Q: The target is a flagellar protein from Bacillaceae, possibly one domain of it: MENGIEKLKHLPLSLYRPIQKKQNDTSFQTLFQEKLTISKHARARLDERNIVISDEKWNLMEDRLSEAKQKGIQDALFLSNEGAFIISVKNSTLITAMNRKEAASQIFTNINGTILLD

The starting minibinder is: PPKFTPAQLRTIRWHRGEYIVALRNYRRAIANGASPQTVRETRQSAKDVLRWLRKVIREFIALQ

Here is the predicted structure of the unmutated complex.
Amino acid sequence: MENGIEKLKHLPLSLYRPIQKKQNDTSFQTLFQEKLTISKHARARLDERNIVISDEKWNLMEDRLSEAKQKGIQDALFLSNEGAFIISVKNSTLITAMNRKEAASQIFTNINGTILLD
Amino acid sequence: PPKFTPAQLRTIRWHRGEYIVALRNYRRAIANGASPQTVRETRQSAKDVLRWLRKVIREFIALQ
């Protein structure tokens, strides 16, 4: 029987984590995590194309954006089952998004990084 | 004039469509009296999309 581990699996995540969220942000982690801006165009196209990005996947995208900046990537293709995302890493901005069918008919140029999200 | 492959033409047309939509949204923001921030944000989106379209075309021409 997995006594201690089983109990931890049934508790809300916030109960067994150290308090990682102070009233202010978690200083060093927030300082190193890039925030990804959704351009007005990208927002409209996400809605029109019914592309839904979970909070978990969004956080992963921001972590990978931070890594991409550190590696000197300026323009990136982020790819997931939900779609393909053209991201200006330099400006931390989602420029546009397309569903997988649209992505399959495209040639992606002028990217110097491809990041798979799943 | 440059000759593009069918796949290159599909890509160019797709990004041109992106620009048309972004530009329409900018013009709509002006026509609807949207906030200055919304007008700036839609204008910036259109510029970003156009910049990307130009990069795509330049890269395809460079492959000739």

A: Every structure here, and every verdict on whether binding rises, falls or holds, is computed rather than measured.

Q: Is tryptophan's replacement, histidine in place of the binder's Trp14, predicted to compromise binding?

A: Yes, severely. Trp14, in the first helix, lies against the target's Thr96, Met98 and Gln106. The variant has no reliable placement, suggesting that the smaller, more polar ring covers this patch poorly.

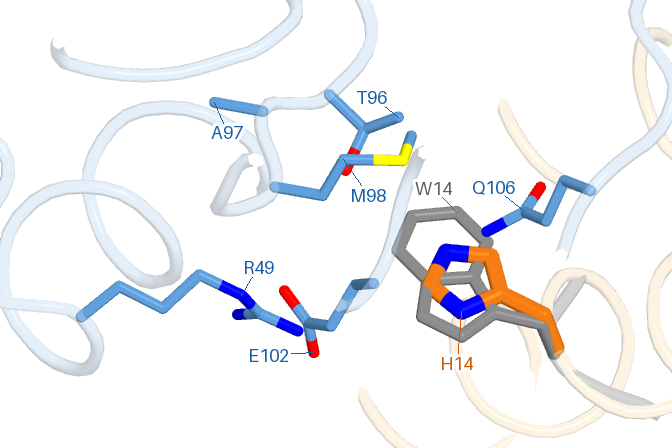
Histidine (orange) in place of Trp14 (gray), with target residues including Thr96, Met98 and Gln106 in blue. These views use one predicted model apiece and draw its polar contacts as dashes; the text counts only contacts that most of the models share.

Q: With alanine in place of Val49, is the modelled binder stronger or weaker?

A: Much weaker. From the second helix, Val49 touches the target's His41. Alanine leaves the docking uncertain, perhaps because a lone methyl cannot fill that space.

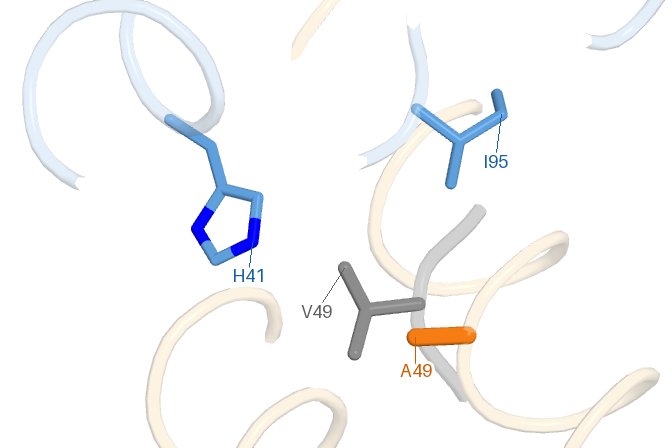
Alanine in place of Val49, near the target's His41 and Ile95.

Q: Do tyrosine in place of His15 and glutamine in place of Glu18 weaken or strengthen the predicted association?

A: They weaken it greatly, leaving no dependable complex. In the first helix, His15 only grazes the target's Ile86 and Gln106, whereas Glu18 hydrogen-bonds to His41 and Thr96 and forms salt bridges with Arg45 and Arg49. Losing that charge is a plausible cause, but the swaps come together.

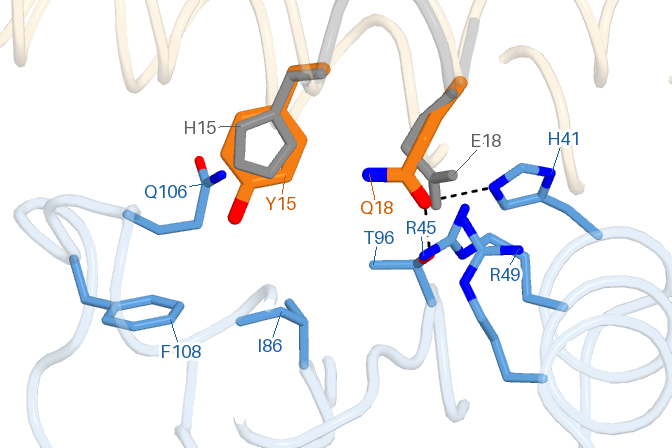
Tyrosine in place of His15 and glutamine in place of Glu18, amid target residues including His41, Arg45, Arg49 and Gln106.

Q: Would you expect phenylalanine in place of Glu41 and tyrosine in place of Thr42 to help engagement?

A: No, it seems unaffected. Both second-helix positions still touch the target's Lys40. Glu41's salt bridge disappears, possibly offset by the binder's Trp52 reaching the target's Ile95 and Asn110. The starting design remains the running best.

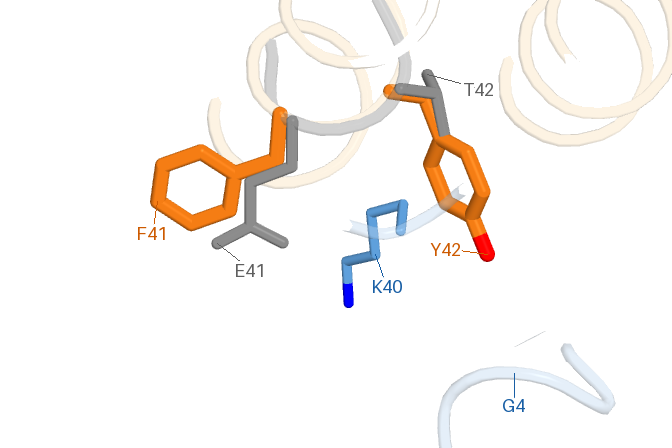
Phenylalanine in place of Glu41 and tyrosine in place of Thr42, with the target's Lys40.

Q: Do glutamine in place of Glu18 and tryptophan in place of Glu41 compromise computed binding?

A: Yes, heavily, and the binder's position becomes uncertain. The swaps remove the charges that pair with the target's Arg45, Arg49 and Lys40. Glutamine at 18 again draws suspicion, though it is not isolated.

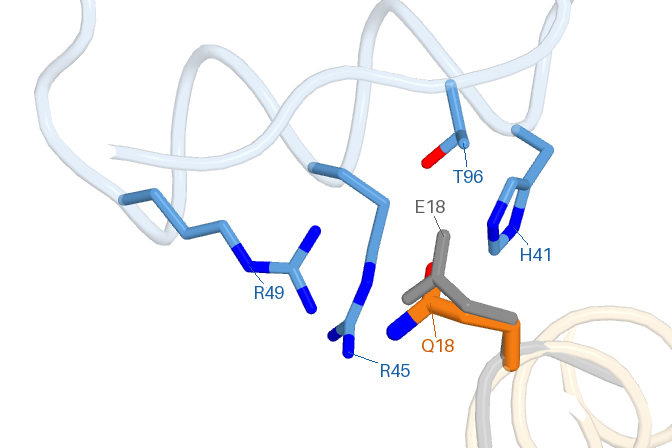
Glutamine in place of Glu18, laid onto the earlier pose near the target's His41, Arg45, Arg49 and Thr96.

Q: Is a variant with threonine in place of Ala7 and glutamate in place of Trp14 predicted to be stronger or weaker?

A: Far weaker, with no trustworthy arrangement. Ala7, early in the first helix, meets the target's Ile107. Glutamate probably makes a poor substitute for a broad ring against the target's Met98, although threonine may contribute.

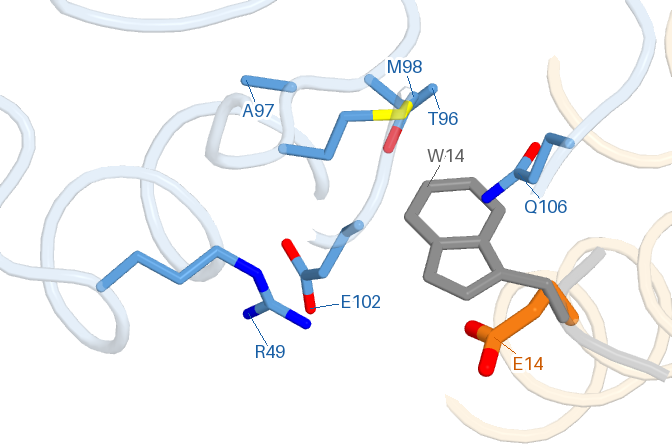
Glutamate in place of Trp14, near the target's Thr96, Met98 and Gln106.

Q: Does tryptophan in place of Val21 weaken or strengthen the modelled association?

A: It weakens it. The ring keeps this first-helix position's contacts with the target's His41 and Arg45 and adds Ala44. The contacts don't explain the decline, though bulk may be awkward here.

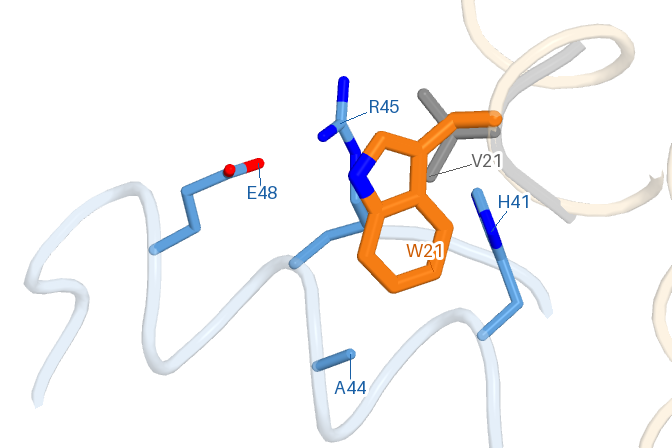
Tryptophan in place of Val21, beside the target's His41, Ala44 and Arg45.

Q: Would you expect tyrosine in place of Glu41 to help?

A: No, it should hinder engagement. Tyrosine loses hold of the target's Lys40, and the binder's Ser45 loses its contacts with the target's His41. Since the earlier aromatic pair also lacks the salt bridge yet holds level, these wider losses may matter more than charge.

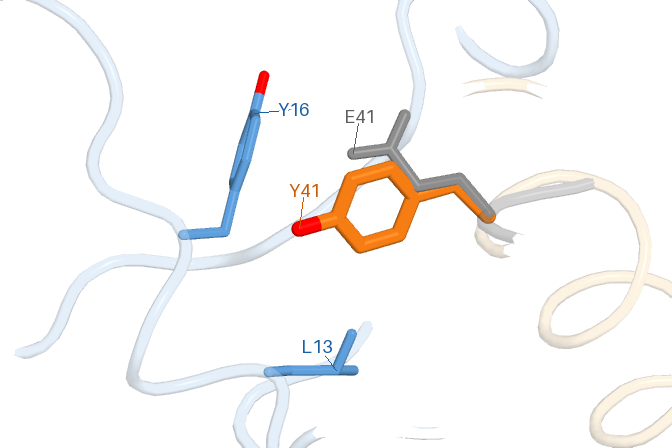
Tyrosine in place of Glu41, with the old binder laid onto the new pose and the target's Leu13 and Tyr16 drawn.

Q: Does proline in place of Ala22 compromise predicted binding?

A: Yes, drastically, and no convincing complex emerges. Ala22 rests against the target's His41. Proline lacks the backbone hydrogen a helix needs and probably distorts the first helix here.

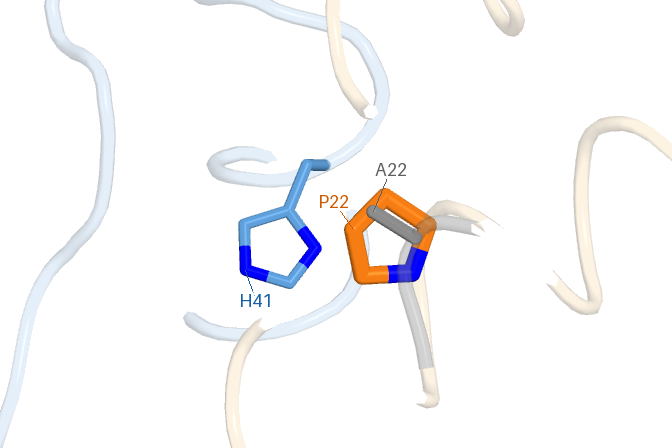
Proline in place of Ala22, laid onto the earlier pose beside the target's His41.

Q: With aspartate in place of Pro36, is computed binding stronger or weaker?

A: Neither, about on par. Neither residue makes lasting contact with the target from this second-helix position, so the swap is not kept.

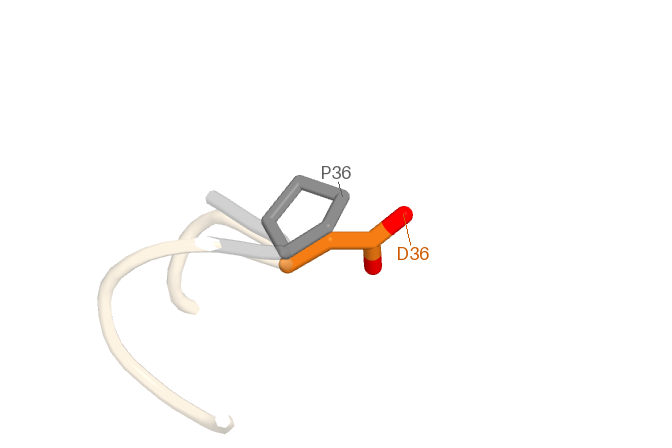
Aspartate in place of Pro36, with no target residue close enough to draw.

Q: Does isoleucine in place of Trp52 weaken or strengthen the predicted association?

A: It strengthens it greatly, and this variant becomes the running best. In the second helix, tryptophan touches the target's Asp75, Ile86 and Ile111, whereas isoleucine meets Ile95. The binder's Arg51 now forms a salt bridge with Asp75, its Lys55 hydrogen-bonds to the target's Asn110 backbone, and its Val56 touches Asn110. The smaller hydrophobic side chain apparently lets its neighbours settle in.

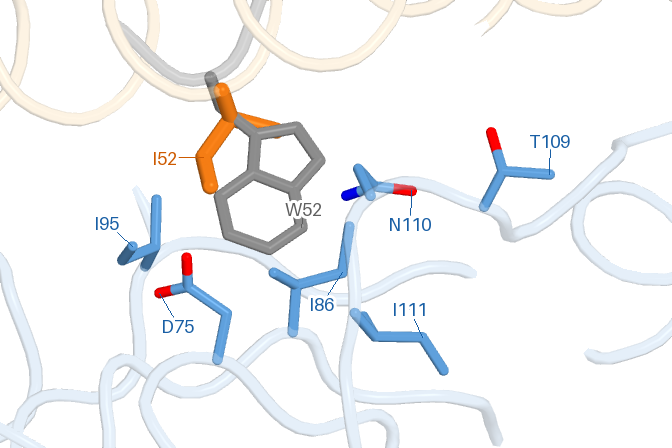
Isoleucine in place of Trp52, among the target's Asp75, Ile86, Ile95, Asn110 and Ile111.

Q: Would you expect arginine in place of Glu18 to help engagement?

A: No, it should hinder it badly, and the docking is unresolved. A positive charge replaces the partner of the target's Arg45 and Arg49, presumably turning attraction into repulsion.

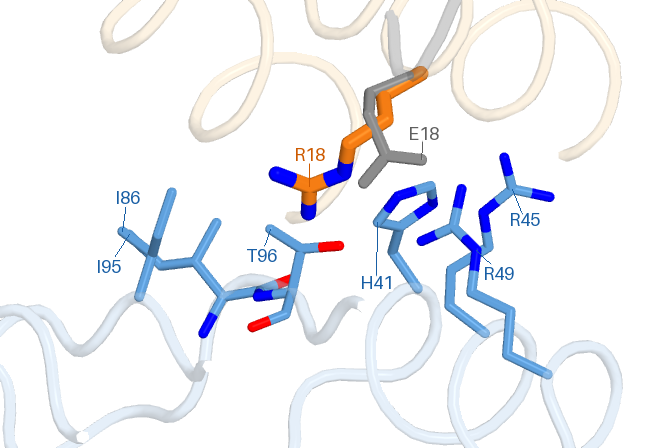
Arginine in place of Glu18, laid onto the earlier pose near the target's His41, Arg45, Arg49 and Thr96.

Q: Does aspartate in place of Asn25 compromise modelled binding?

A: No, it's an improvement and is carried forward. Asn25, in the first helix, has no stable contact, while aspartate forms a salt bridge with the target's Arg45. That seems to outweigh the costs: the binder's Glu18 gives up Arg45, its Val21 slips from the target's His41, and its Arg24 sits near Arg45's like charge.

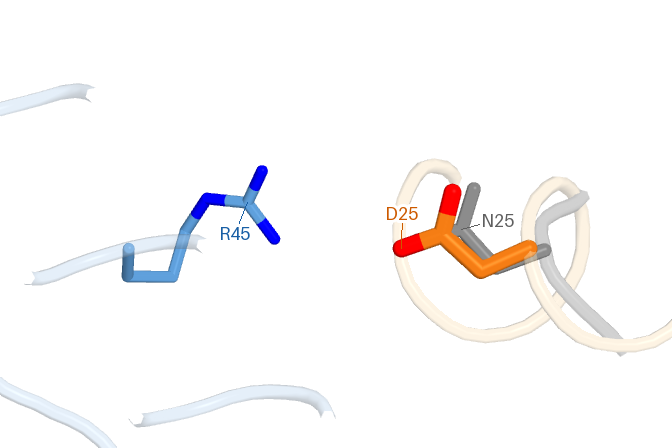
Aspartate in place of Asn25, with the target's Arg45.

Q: Is the variant with isoleucine in place of Ala22 predicted to be stronger or weaker?

A: Much weaker. Both residues touch the target's His41, so the contacts give no explanation. The position may have room only for a small side chain.

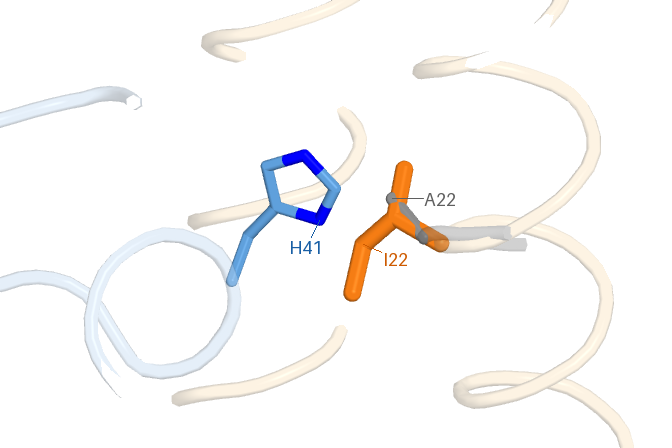
Isoleucine in place of Ala22, beside the target's His41.

Q: Does tryptophan in place of Ile52 weaken or strengthen the computed association?

A: It weakens it sharply. Tryptophan trades the target's Ile95 for Asp75, Ile86, Asn110 and Ile111, and the contacts that the binder's Arg51, Lys55 and Val56 gained with isoleucine vanish. This supports the idea that the ring obstructs its neighbours.

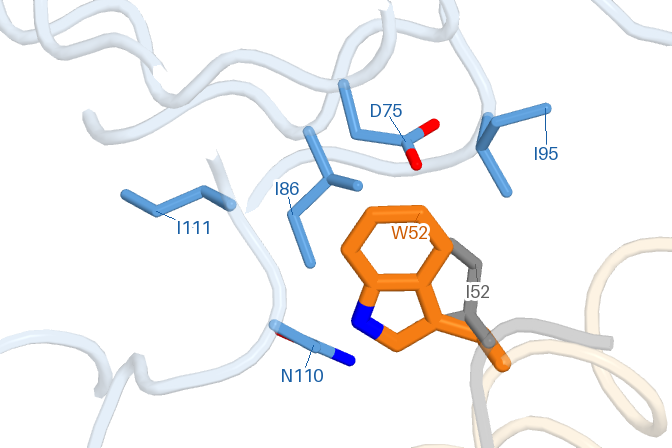
Tryptophan in place of Ile52, among the target's Asp75, Ile86, Ile95, Asn110 and Ile111.

Q: Would you expect glutamine in place of Arg51 to help?

A: No, it should hinder engagement. Shorter and neutral, glutamine loses the salt bridge from the second helix to the target's Asp75 and finds no replacement, suggesting that this pairing is useful.

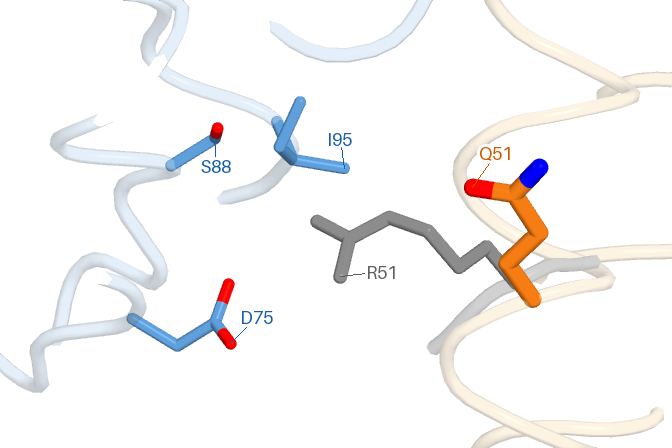
Glutamine in place of Arg51, near the target's Asp75, Ser88 and Ile95.

Q: Does glutamine in place of Val21 compromise predicted binding?

A: No, it about matches the running best, which keeps valine. Val21 now only brushes the target's His41 and Arg45. Glutamine leans on Arg45 and hydrogen-bonds to Glu48 and Arg49, but such bonds may barely repay those lost to water.

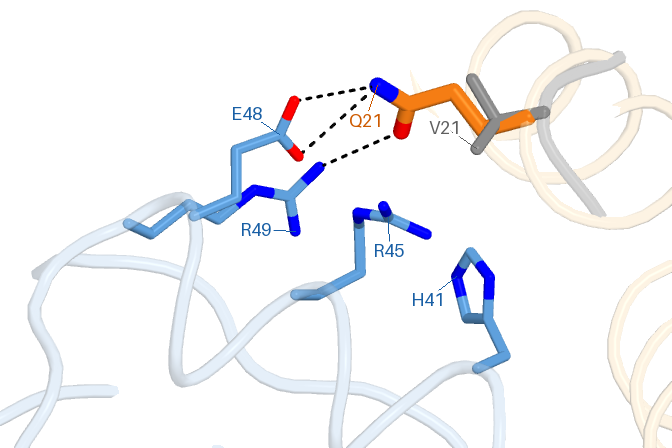
Glutamine in place of Val21, with the target's His41, Arg45, Glu48 and Arg49.

Q: With leucine in place of Glu18, is the modelled binder stronger or weaker?

A: Far weaker, with no credible placement. Leucine can supply neither the hydrogen bonds to the target's His41 and Thr96 nor the salt bridge to Arg49. Every variant lacking this glutamate fares badly, which points to a need for its acidic group.

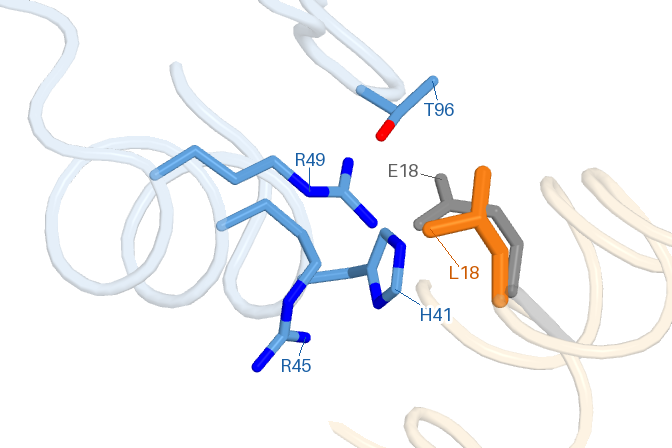
Leucine in place of Glu18, laid onto the earlier pose near the target's His41, Arg45, Arg49 and Thr96.

Q: Do tyrosine in place of Leu53 and serine in place of Glu59 weaken or strengthen the predicted association?

A: They strengthen it, and both second-helix swaps are kept. Position 53 stays clear of the target, while serine keeps Glu59's contact with the target's Thr109 and adds a hydrogen bond. The binder's Val21 regains the target's His41 and its Ile52 backbone hydrogen-bonds to Asn110, though its His15 loses a hydrogen bond to Gln106. Neither swap can be credited alone.

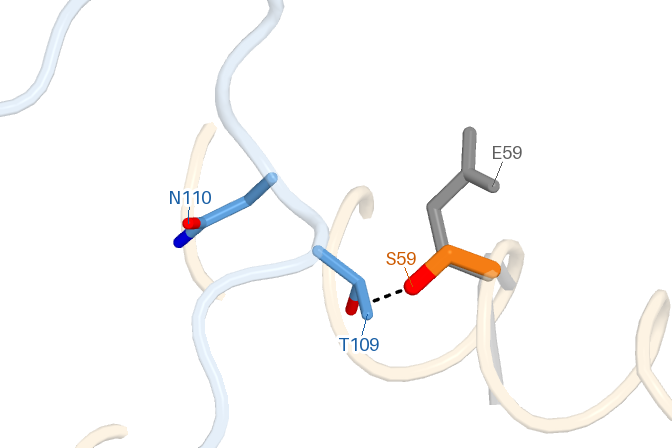
Serine in place of Glu59, with the target's Thr109 and Asn110.

Q: Which design is best overall?

A: That variant, which carries Asp25, Ile52, Tyr53 and Ser59 and is predicted to bind far better than the start: PPKFTPAQLRTIRWHRGEYIVALRDYRRAIANGASPQTVRETRQSAKDVLRIYRKVIRSFIALQ

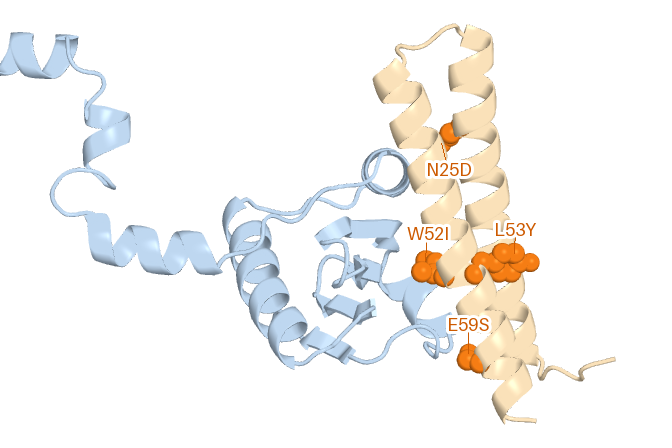
The final complex, with the target pale blue, the binder pale orange and the changed side chains as orange spheres.

Q: What does this target want from a binder?

A: On the binder's first helix, the predictions favor tryptophan at 14 against the target's Thr96, Met98 and Gln106, glutamate at 18 for His41, Thr96 and Arg49, and alanine at 22 beside His41. Aspartate at 25 is also favored, although its salt bridge to Arg45 is not evident in the final complex.

On the second helix, they favor valine at 49 against the target's His41, arginine at 51 for Asp75, and a compact hydrophobic residue such as isoleucine at 52 against Ile86 and Ile95. Serine at 59, facing Thr109, is supported only together with tyrosine at 53.

They argue against shrinking the binder's residues 14 or 49, removing the charge at 18 or 51, and placing tryptophan at 21 or 52, proline or isoleucine at 22, or tyrosine alone at 41.